The target is the N-terminal RCK domain of TvoK, a calcium-gated potassium channel from Thermoplasma volcanium: KNHTIICNWNAYTRNIIEGNRDEEAAPIVILSENTDNSEKYQNVFFVKGDCTSEDDLKNAAIEDAARVVIMSDIENNAIPEDLLDAKTLLSIFTVRKLNNAVEIIAEVRDEKNKKHAVSAGATEVLS

The starting design is a 65-residue minibinder: MRPILEAEKEVEKMPKTSPKRKLLLDIIDFLKQNVRLGRAEYDADLLKSFLQQAAKYFDFVEAQQ

The two are predicted to dock like this:
Amino acid sequence: KNHTIICNWNAYTRNIIEGNRDEEAAPIVILSENTDNSEKYQNVFFVKGDCTSEDDLKNAAIEDAARVVIMSDIENNAIPEDLLDAKTLLSIFTVRKLNNAVEIIAEVRDEKNKKHAVSAGATEVLS
Amino acid sequence: MRPILEAEKEVEKMPKTSPKRKLLLDIIDFLKQNVRLGRAEYDADLLKSFLQQAAKYFDFVEAQQ
Repeated sequence: KNHTIICNWNAYTRNIIEGNRDEEAAPIVILSENTDNSEKYQNVFFVKGDCTSEDDLKNAAIEDAARVVIMSDIENNAIPEDLLDAKTLLSIFTVRKLNNAVEIIAEVRDEKNKKHAVSAGATEVLS
Repeated sequence: MRPILEAEKEVEKMPKTSPKRKLLLDIIDFLKQNVRLGRAEYDADLLKSFLQQAAKYFDFVEAQQ
């Protein structure tokens, strides 16, 4: 399938999708607990779930993905701010457990967590 | 490999029915594979911090039930 999975639907995720729709060549799967699903984005598919869940990642076809982009779940008010990076780190691990070849780009909020993200399997880490 | 084996011993002390124990052991197995394949080296502090953050997030998710 060679699709991109984007973890966590937030303002940055929306900007990425809207800014690149005219130039988008590959399918995008949004895997997020906080989805206001809309079918107005062509070639973008929403899967309700969590990138820390192996089953949810399999529903997003993680084994066939070309790339995973893990965004901070900052808009999820149920998650304490100091745990946002922990969720990101666990998401990276879970993705890499299921696909040891996929490119993983992950956002961490705290610079000290960059080393942990690489250890969990991230290919590239943004802060 | 030695820091990973030491961490494994500590995690194995947890109750065998604990889903958190299973999660942490799965992480440990993944790290072992990376070392065996020559993909990574881990020091004790990095490993401990990573496992502690995973455990903390797991505890948070359990509390939301």

The site is largely helical, with a nonpolar patch formed by target residues Ala86, Leu89, Leu90, Phe93 and Ala120. Around it lie charged and polar residues, including Asp82, Arg96, Lys97, Lys115, His116 and Ser119. The binder's second helix presents Ile27 and Phe30 to target Phe93. Its third helix runs from Leu46, beside target Lys115, to Phe60, beside target Ile79 and Pro80, and a loop joins the two helices.

All structures and outcomes here come from computation, with nothing measured in an experiment. Each round makes one change to the working design, the best sequence so far, and is judged against it.

## Round 1: R39N

R39N is predicted to be neutral, so the starting sequence remains the working design. Neither arginine nor asparagine makes a steady contact with the target from this position in the binder's loop, which probably explains the indifference. Farther away, binder Lys56 loses its salt bridge to target Asp82 at no apparent net cost.

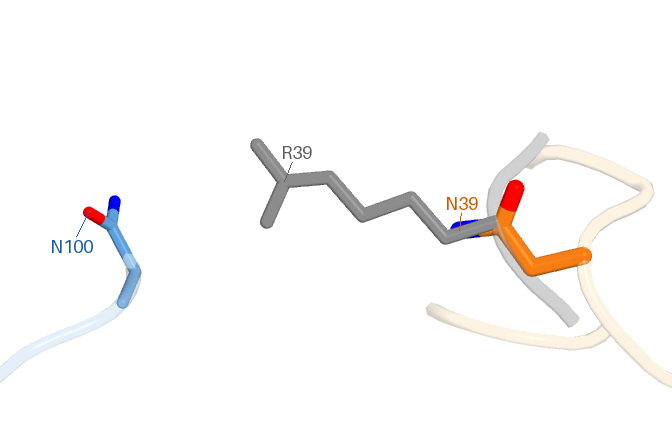
R39N near target Asn100, with the old side chain in gray, the new one in orange and the target in blue. The close-ups each come from a single predicted structure, whose polar contacts are dashed; the text goes by what most predictions agree on, which may be fewer bonds.

## Round 2: Y42S

Y42S leaves predicted affinity about where it was and is not kept. In the binder's loop, Tyr42 rests against target Ser119, whereas the much smaller serine has no consistent partner. Binder Tyr57 also loses touch with target Ala86. The ring at position 42 appears to contribute little despite reaching the target.

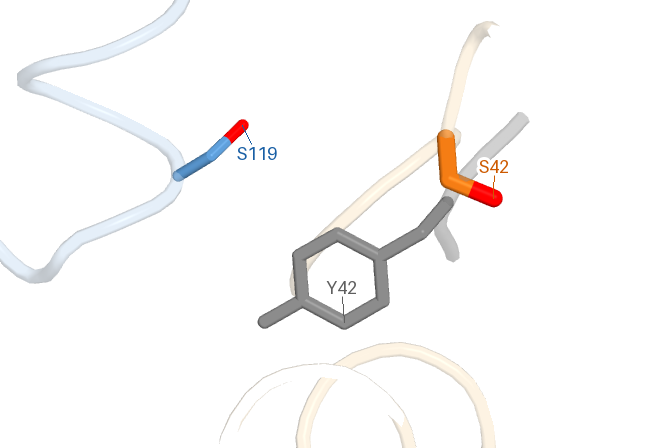
Y42S shown beside target Ser119.

## Round 3: Q53L

With Q53L, the modelled interface is about as good as before, and glutamine stays. From the third helix, binder Gln53 leans on target Leu89 and hydrogen-bonds to Asn113 and His116. Leucine cannot form those bonds and only grazes the area. Hydrogen bonds at an interface replace bonds to water, so their net value here may be small.

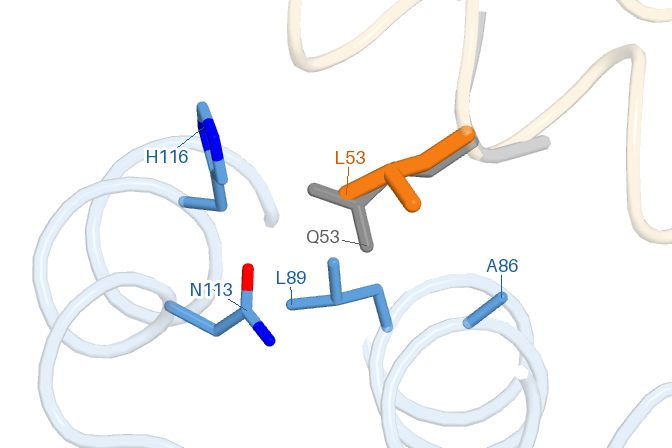
Q53L among target Ala86, Leu89, Asn113 and His116.

## Round 4: Q64I

Q64I is strongly disfavored by the calculation and is dropped. Binder Gln64, at the end of the third helix, only brushes target Ala78, yet the isoleucine variant cannot be placed on the target with confidence. So marginal a contact does not explain so large an effect.

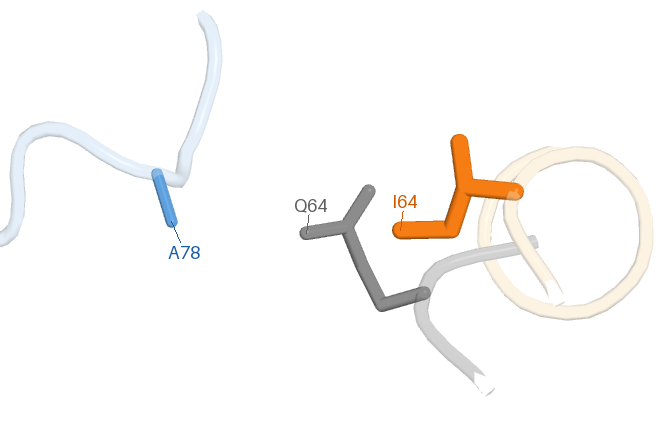
Q64I near target Ala78, with the variant laid onto the working design's pose.

## Round 5: Y57L

After Y57L, predicted affinity falls sharply, and tyrosine is retained. Binder Tyr57 extends from the third helix across target Ala86, Lys87 and Leu90. With leucine there is no reliable bound arrangement, so new contacts cannot be described. A plausible inference is that the broad aromatic ring covers a surface that a shorter, branched side chain cannot span.

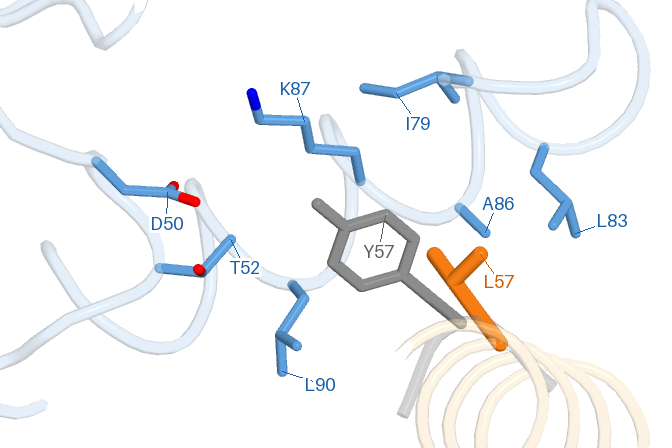
Y57L overlaid on the working design's pose, with target residues including Ala86, Lys87 and Leu90.

## Round 6: F30V

F30V is predicted to be beneficial and enters the working design. On the second helix, binder Phe30 lies against target Phe93, Arg96 and Ala120. Valine keeps Phe93 and Arg96 and trades Ala120 for Lys97.

Its neighbors on the binder now engage as well: Leu31 meets target Phe93, Gln33 meets target Asn100, and Asn34 hydrogen-bonds to the backbone of target Ala120. Meanwhile binder Phe50 parts from target Leu89, and binder Tyr57 from target Ala86. The smaller side chain probably lets the second helix settle more closely, showing how removing bulk can help surrounding residues.

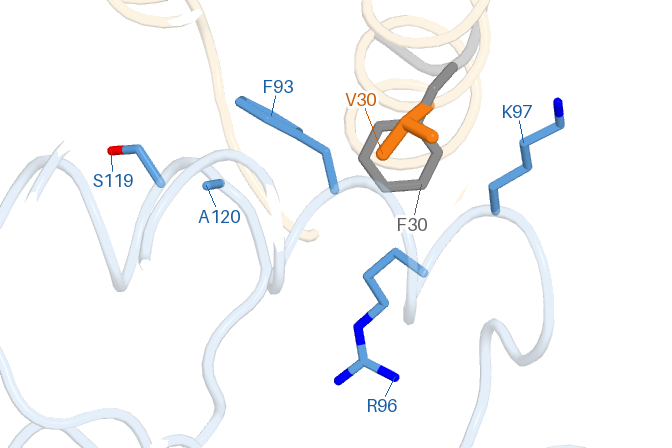
F30V with target Phe93, Arg96, Lys97, Ser119 and Ala120.

## Round 7: Q53F

For Q53F the predicted effect is negative, and the change is set aside. Binder Gln53 now only skims the target, while phenylalanine presses against target Asp85, Ala86 and Leu89. Binder Tyr57 regains target Ala86, but binder Leu46 loses target His116. Since leucine was tolerated earlier, the trouble may be the ring's bulk, which could shift the helix or screen Asp85 from water.

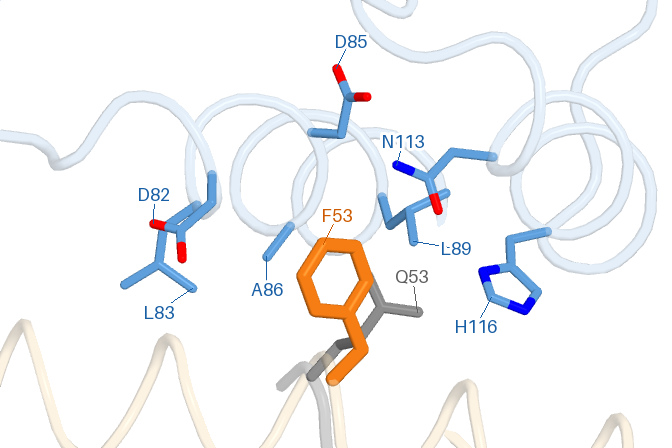
Q53F and nearby target residues, including Asp85, Ala86 and Leu89.

## Round 8: R39Q

R39Q is disfavored by the calculation, so arginine remains. With Val30 in place, binder Arg39 lies along target Arg96, despite their like charges, and hydrogen-bonds to the backbone of target Asn100. Glutamine holds no steady contact, and the bond from binder Asn34 to target Ala120 disappears too.

These losses seem to outweigh the gains, which include a hydrogen bond from binder Gln53 to target His116. A position that was idle in round 1 has joined the interface through a change elsewhere.

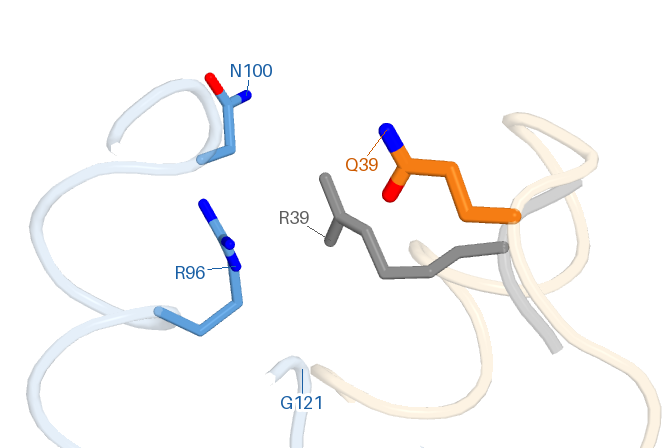
R39Q alongside target Arg96, Asn100 and Gly121.

## Round 9: F50L

With F50L, predicted affinity rises substantially, and the working design becomes F30V/F50L. On the third helix, binder Phe50 touches target Phe93, His116, Ser119 and Ala120. Leucine retains only Phe93 and His116.

Elsewhere, binder Arg39 reaches target Gly121, binder Gln53 returns to target Leu89, and binder Leu46 moves from target His116 to Ser119. The salt bridge from binder Lys56 is lost. Leucine may fit this space more comfortably than a rigid ring while keeping it nonpolar, although the contacts alone do not account for the size of the gain.

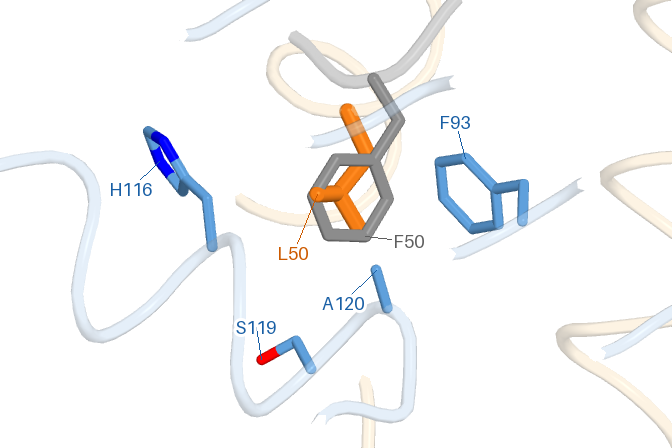
F50L facing target Phe93, His116, Ser119 and Ala120.

## Round 10: L46D

L46D is predicted to be deleterious and is not carried forward. Binder Leu46, early in the third helix, sits against target Lys115 and Ser119. Aspartate replaces that packing with a salt bridge to Lys115. A carboxylate gives up favorable interactions with water on entering an interface, and the charge pair probably does not repay that cost.

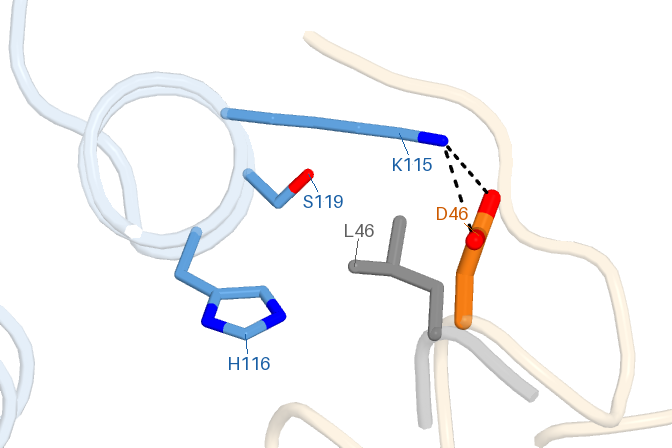
L46D next to target Lys115, His116 and Ser119.

## Round 11: V30D

Under V30D the modelled interface deteriorates severely, and valine stays. Binder Val30 contacts target Phe93, Arg96 and Lys97, but aspartate keeps only Phe93 and forms no salt bridge with either basic residue. Packing also disappears between binder Asp26 and target Lys97, and between binder Gln33 and target Asn100. Arginine and lysine have long hydrocarbon stems, so this spot likely offers a nonpolar surface despite the positive charges nearby.

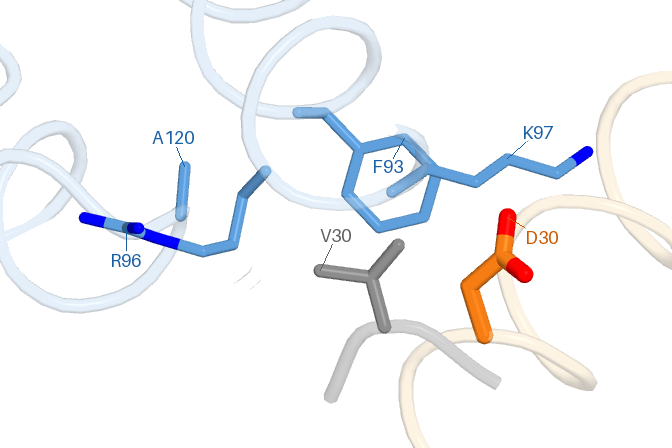
V30D amid target Phe93, Arg96, Lys97 and Ala120.

## Round 12: A40L

A40L lowers predicted affinity and is discarded. In the binder's loop, Ala40 scarcely reaches target Ser119, while leucine makes full contact with Val118 and Ser119. The third helix gains contacts too. However, binder Asn34 loses its bond to the backbone of target Ala120, and binder Arg39 no longer rests on target Arg96 and Gly121. The larger residue may be displacing neighbors that were already well seated.

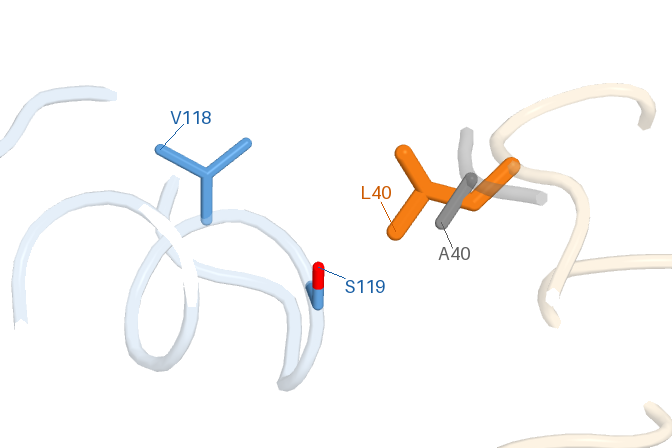
A40L beside target Val118 and Ser119.

## Round 13: R39M

The predicted effect of R39M is neutral, leaving the working design unchanged. Methionine gives up the hydrogen bond from binder Arg39 to target Asn100 and only brushes target Arg96 and Gly121. It also removes a positive charge close to Arg96, which may compensate. Glutamine removed that charge too and was disfavored, though before F50L, so charge relief is at best a partial explanation.

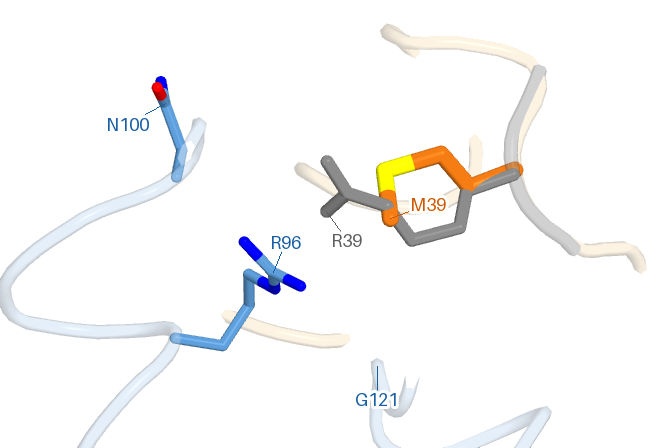
R39M with target Arg96, Asn100 and Gly121.

## Round 14: R39K

R39K is neither favored nor disfavored, and arginine is kept. Lysine preserves both the hydrogen bond to the backbone of target Asn100 and the like charge near Arg96, but loses the packing against Arg96 and Gly121. Binder Gln33 gains hydrogen bonds to target Arg96 and Asn100, and binder Lys56 recovers its salt bridge. At this stage, several long, flexible side chains appear interchangeable at position 39.

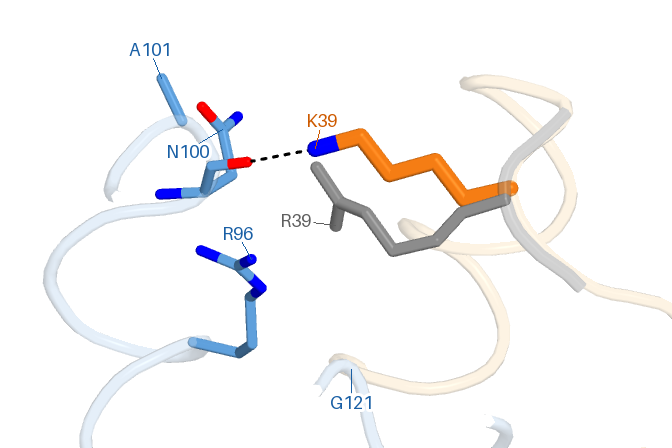
R39K near target Arg96, Asn100, Ala101 and Gly121.

## Round 15: Y42P

With Y42P the modelled interface improves, and the working design becomes F30V/Y42P/F50L. Binder Tyr42 now both touches target Ser119 and hydrogen-bonds to its backbone, whereas proline keeps the contact without the bond. Binder Leu46 and Ser49 close onto target His116, and binder Leu50 reaches target Leu89. Some contacts lapse, including the hydrogen bond from binder Gln53 to target His116.

Proline restricts the backbone and may hold the loop in a shape that seats the third helix well. Serine, neutral here in the starting design, offers no such restraint.

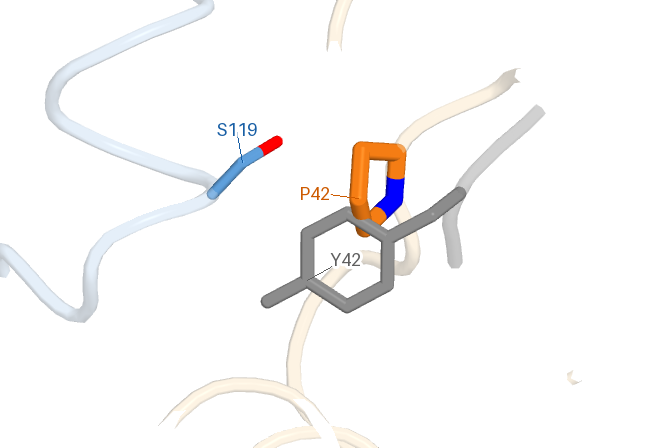
Y42P against target Ser119.

## Round 16: I27S

I27S has a strongly negative predicted effect and is rejected. Binder Ile27 meets target Phe93 from the second helix, and serine still touches that ring. Contacts shift elsewhere: binder Leu23 gains target Leu90, for example, while binder Leu37 loses target Asn100 and binder Pro42 loses target Ser119. A small polar side chain probably covers Phe93 much less effectively, even while remaining in contact.

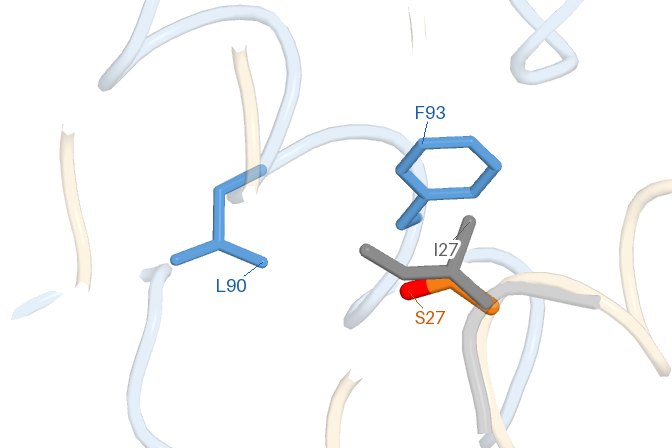
I27S with target Leu90 and Phe93.

## Round 17: L46D

L46D, now tried alongside Pro42, is again disfavored by the calculation, and leucine stays. This time aspartate preserves the contacts of binder Leu46 with target Lys115 and His116 and adds a salt bridge to Lys115. Lost packing therefore cannot explain both results. A preference for a nonpolar side chain at position 46 fits them better.

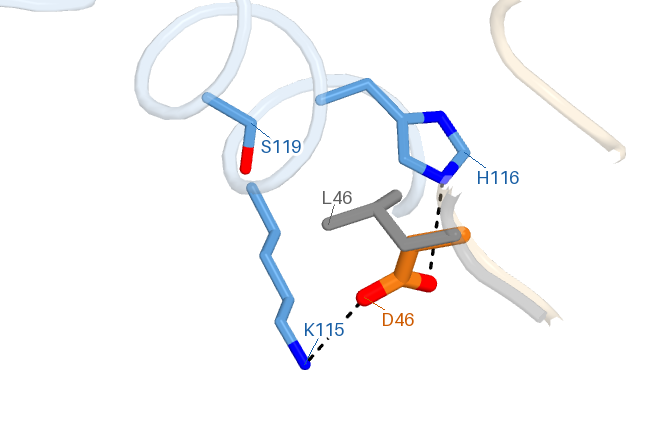
L46D in the Pro42 design, with target Lys115, His116 and Ser119.

## Round 18: N34D

Following N34D, predicted affinity falls, so asparagine is retained. From the second helix, binder Asn34 hydrogen-bonds to the backbone of target Ser119 and Ala120. Aspartate makes only glancing contact there. Although similar in shape, it lacks the amide group that donates hydrogen bonds to backbone carbonyls, which is the likely reason.

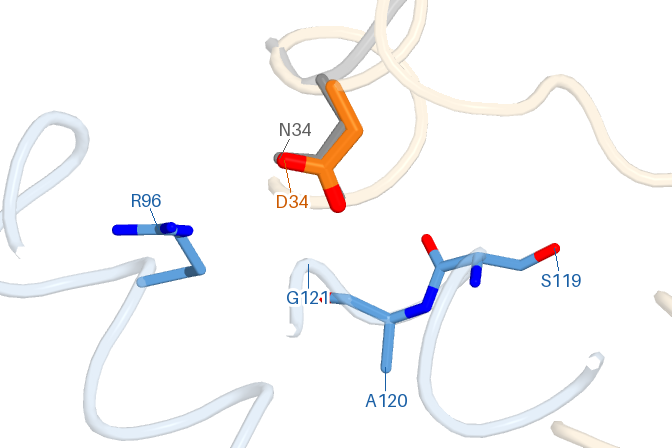
N34D among target Arg96, Ser119, Ala120 and Gly121.

## The resulting design and what the target prefers

The best design is F30V/Y42P/F50L, which has a confidently predicted interface and is strongly favored over the start by the calculation: MRPILEAEKEVEKMPKTSPKRKLLLDIIDVLKQNVRLGRAEPDADLLKSLLQQAAKYFDFVEAQQ

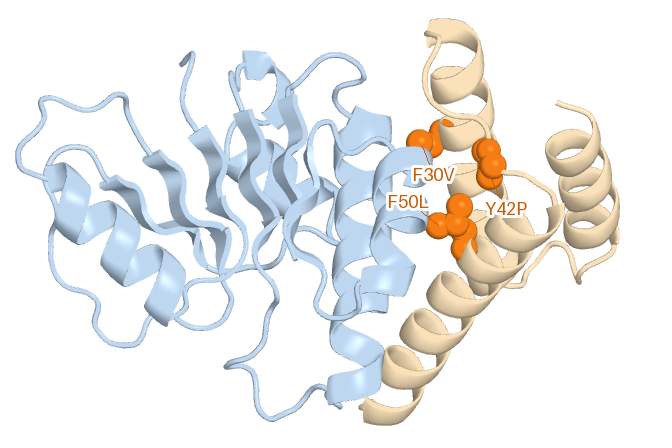
The whole final complex, with the target in pale blue, the binder in pale orange and the side chains changed by F30V/Y42P/F50L as orange spheres.

The predictions favor a binder that covers target Phe93 and its surroundings with moderately sized nonpolar side chains: isoleucine at binder position 27, valine at 30 and leucine at 50. Phenylalanine does less well at 30 and 50, and serine at 27 or aspartate at 30 is heavily penalized. Over target Lys87 and Leu90, by contrast, the broad ring of binder Tyr57 is much preferred to leucine.

Around that center, the predictions favor leucine at binder position 46, against target Lys115 and His116, and a hydrogen-bond donor at 34 for the backbone of target Ser119 and Ala120. In the binder's loop they favor proline at 42 and a small residue at 40, while arginine, lysine and methionine fare similarly at 39.

The changes to avoid include added bulk at binder positions 40 and 53, aspartate at 34 and 46, and, for less clear reasons, glutamine at 39 and isoleucine at 64. On this target, well-fitted nonpolar side chains are predicted to do more for binding than extra bulk or an acidic residue placed beside a positive charge.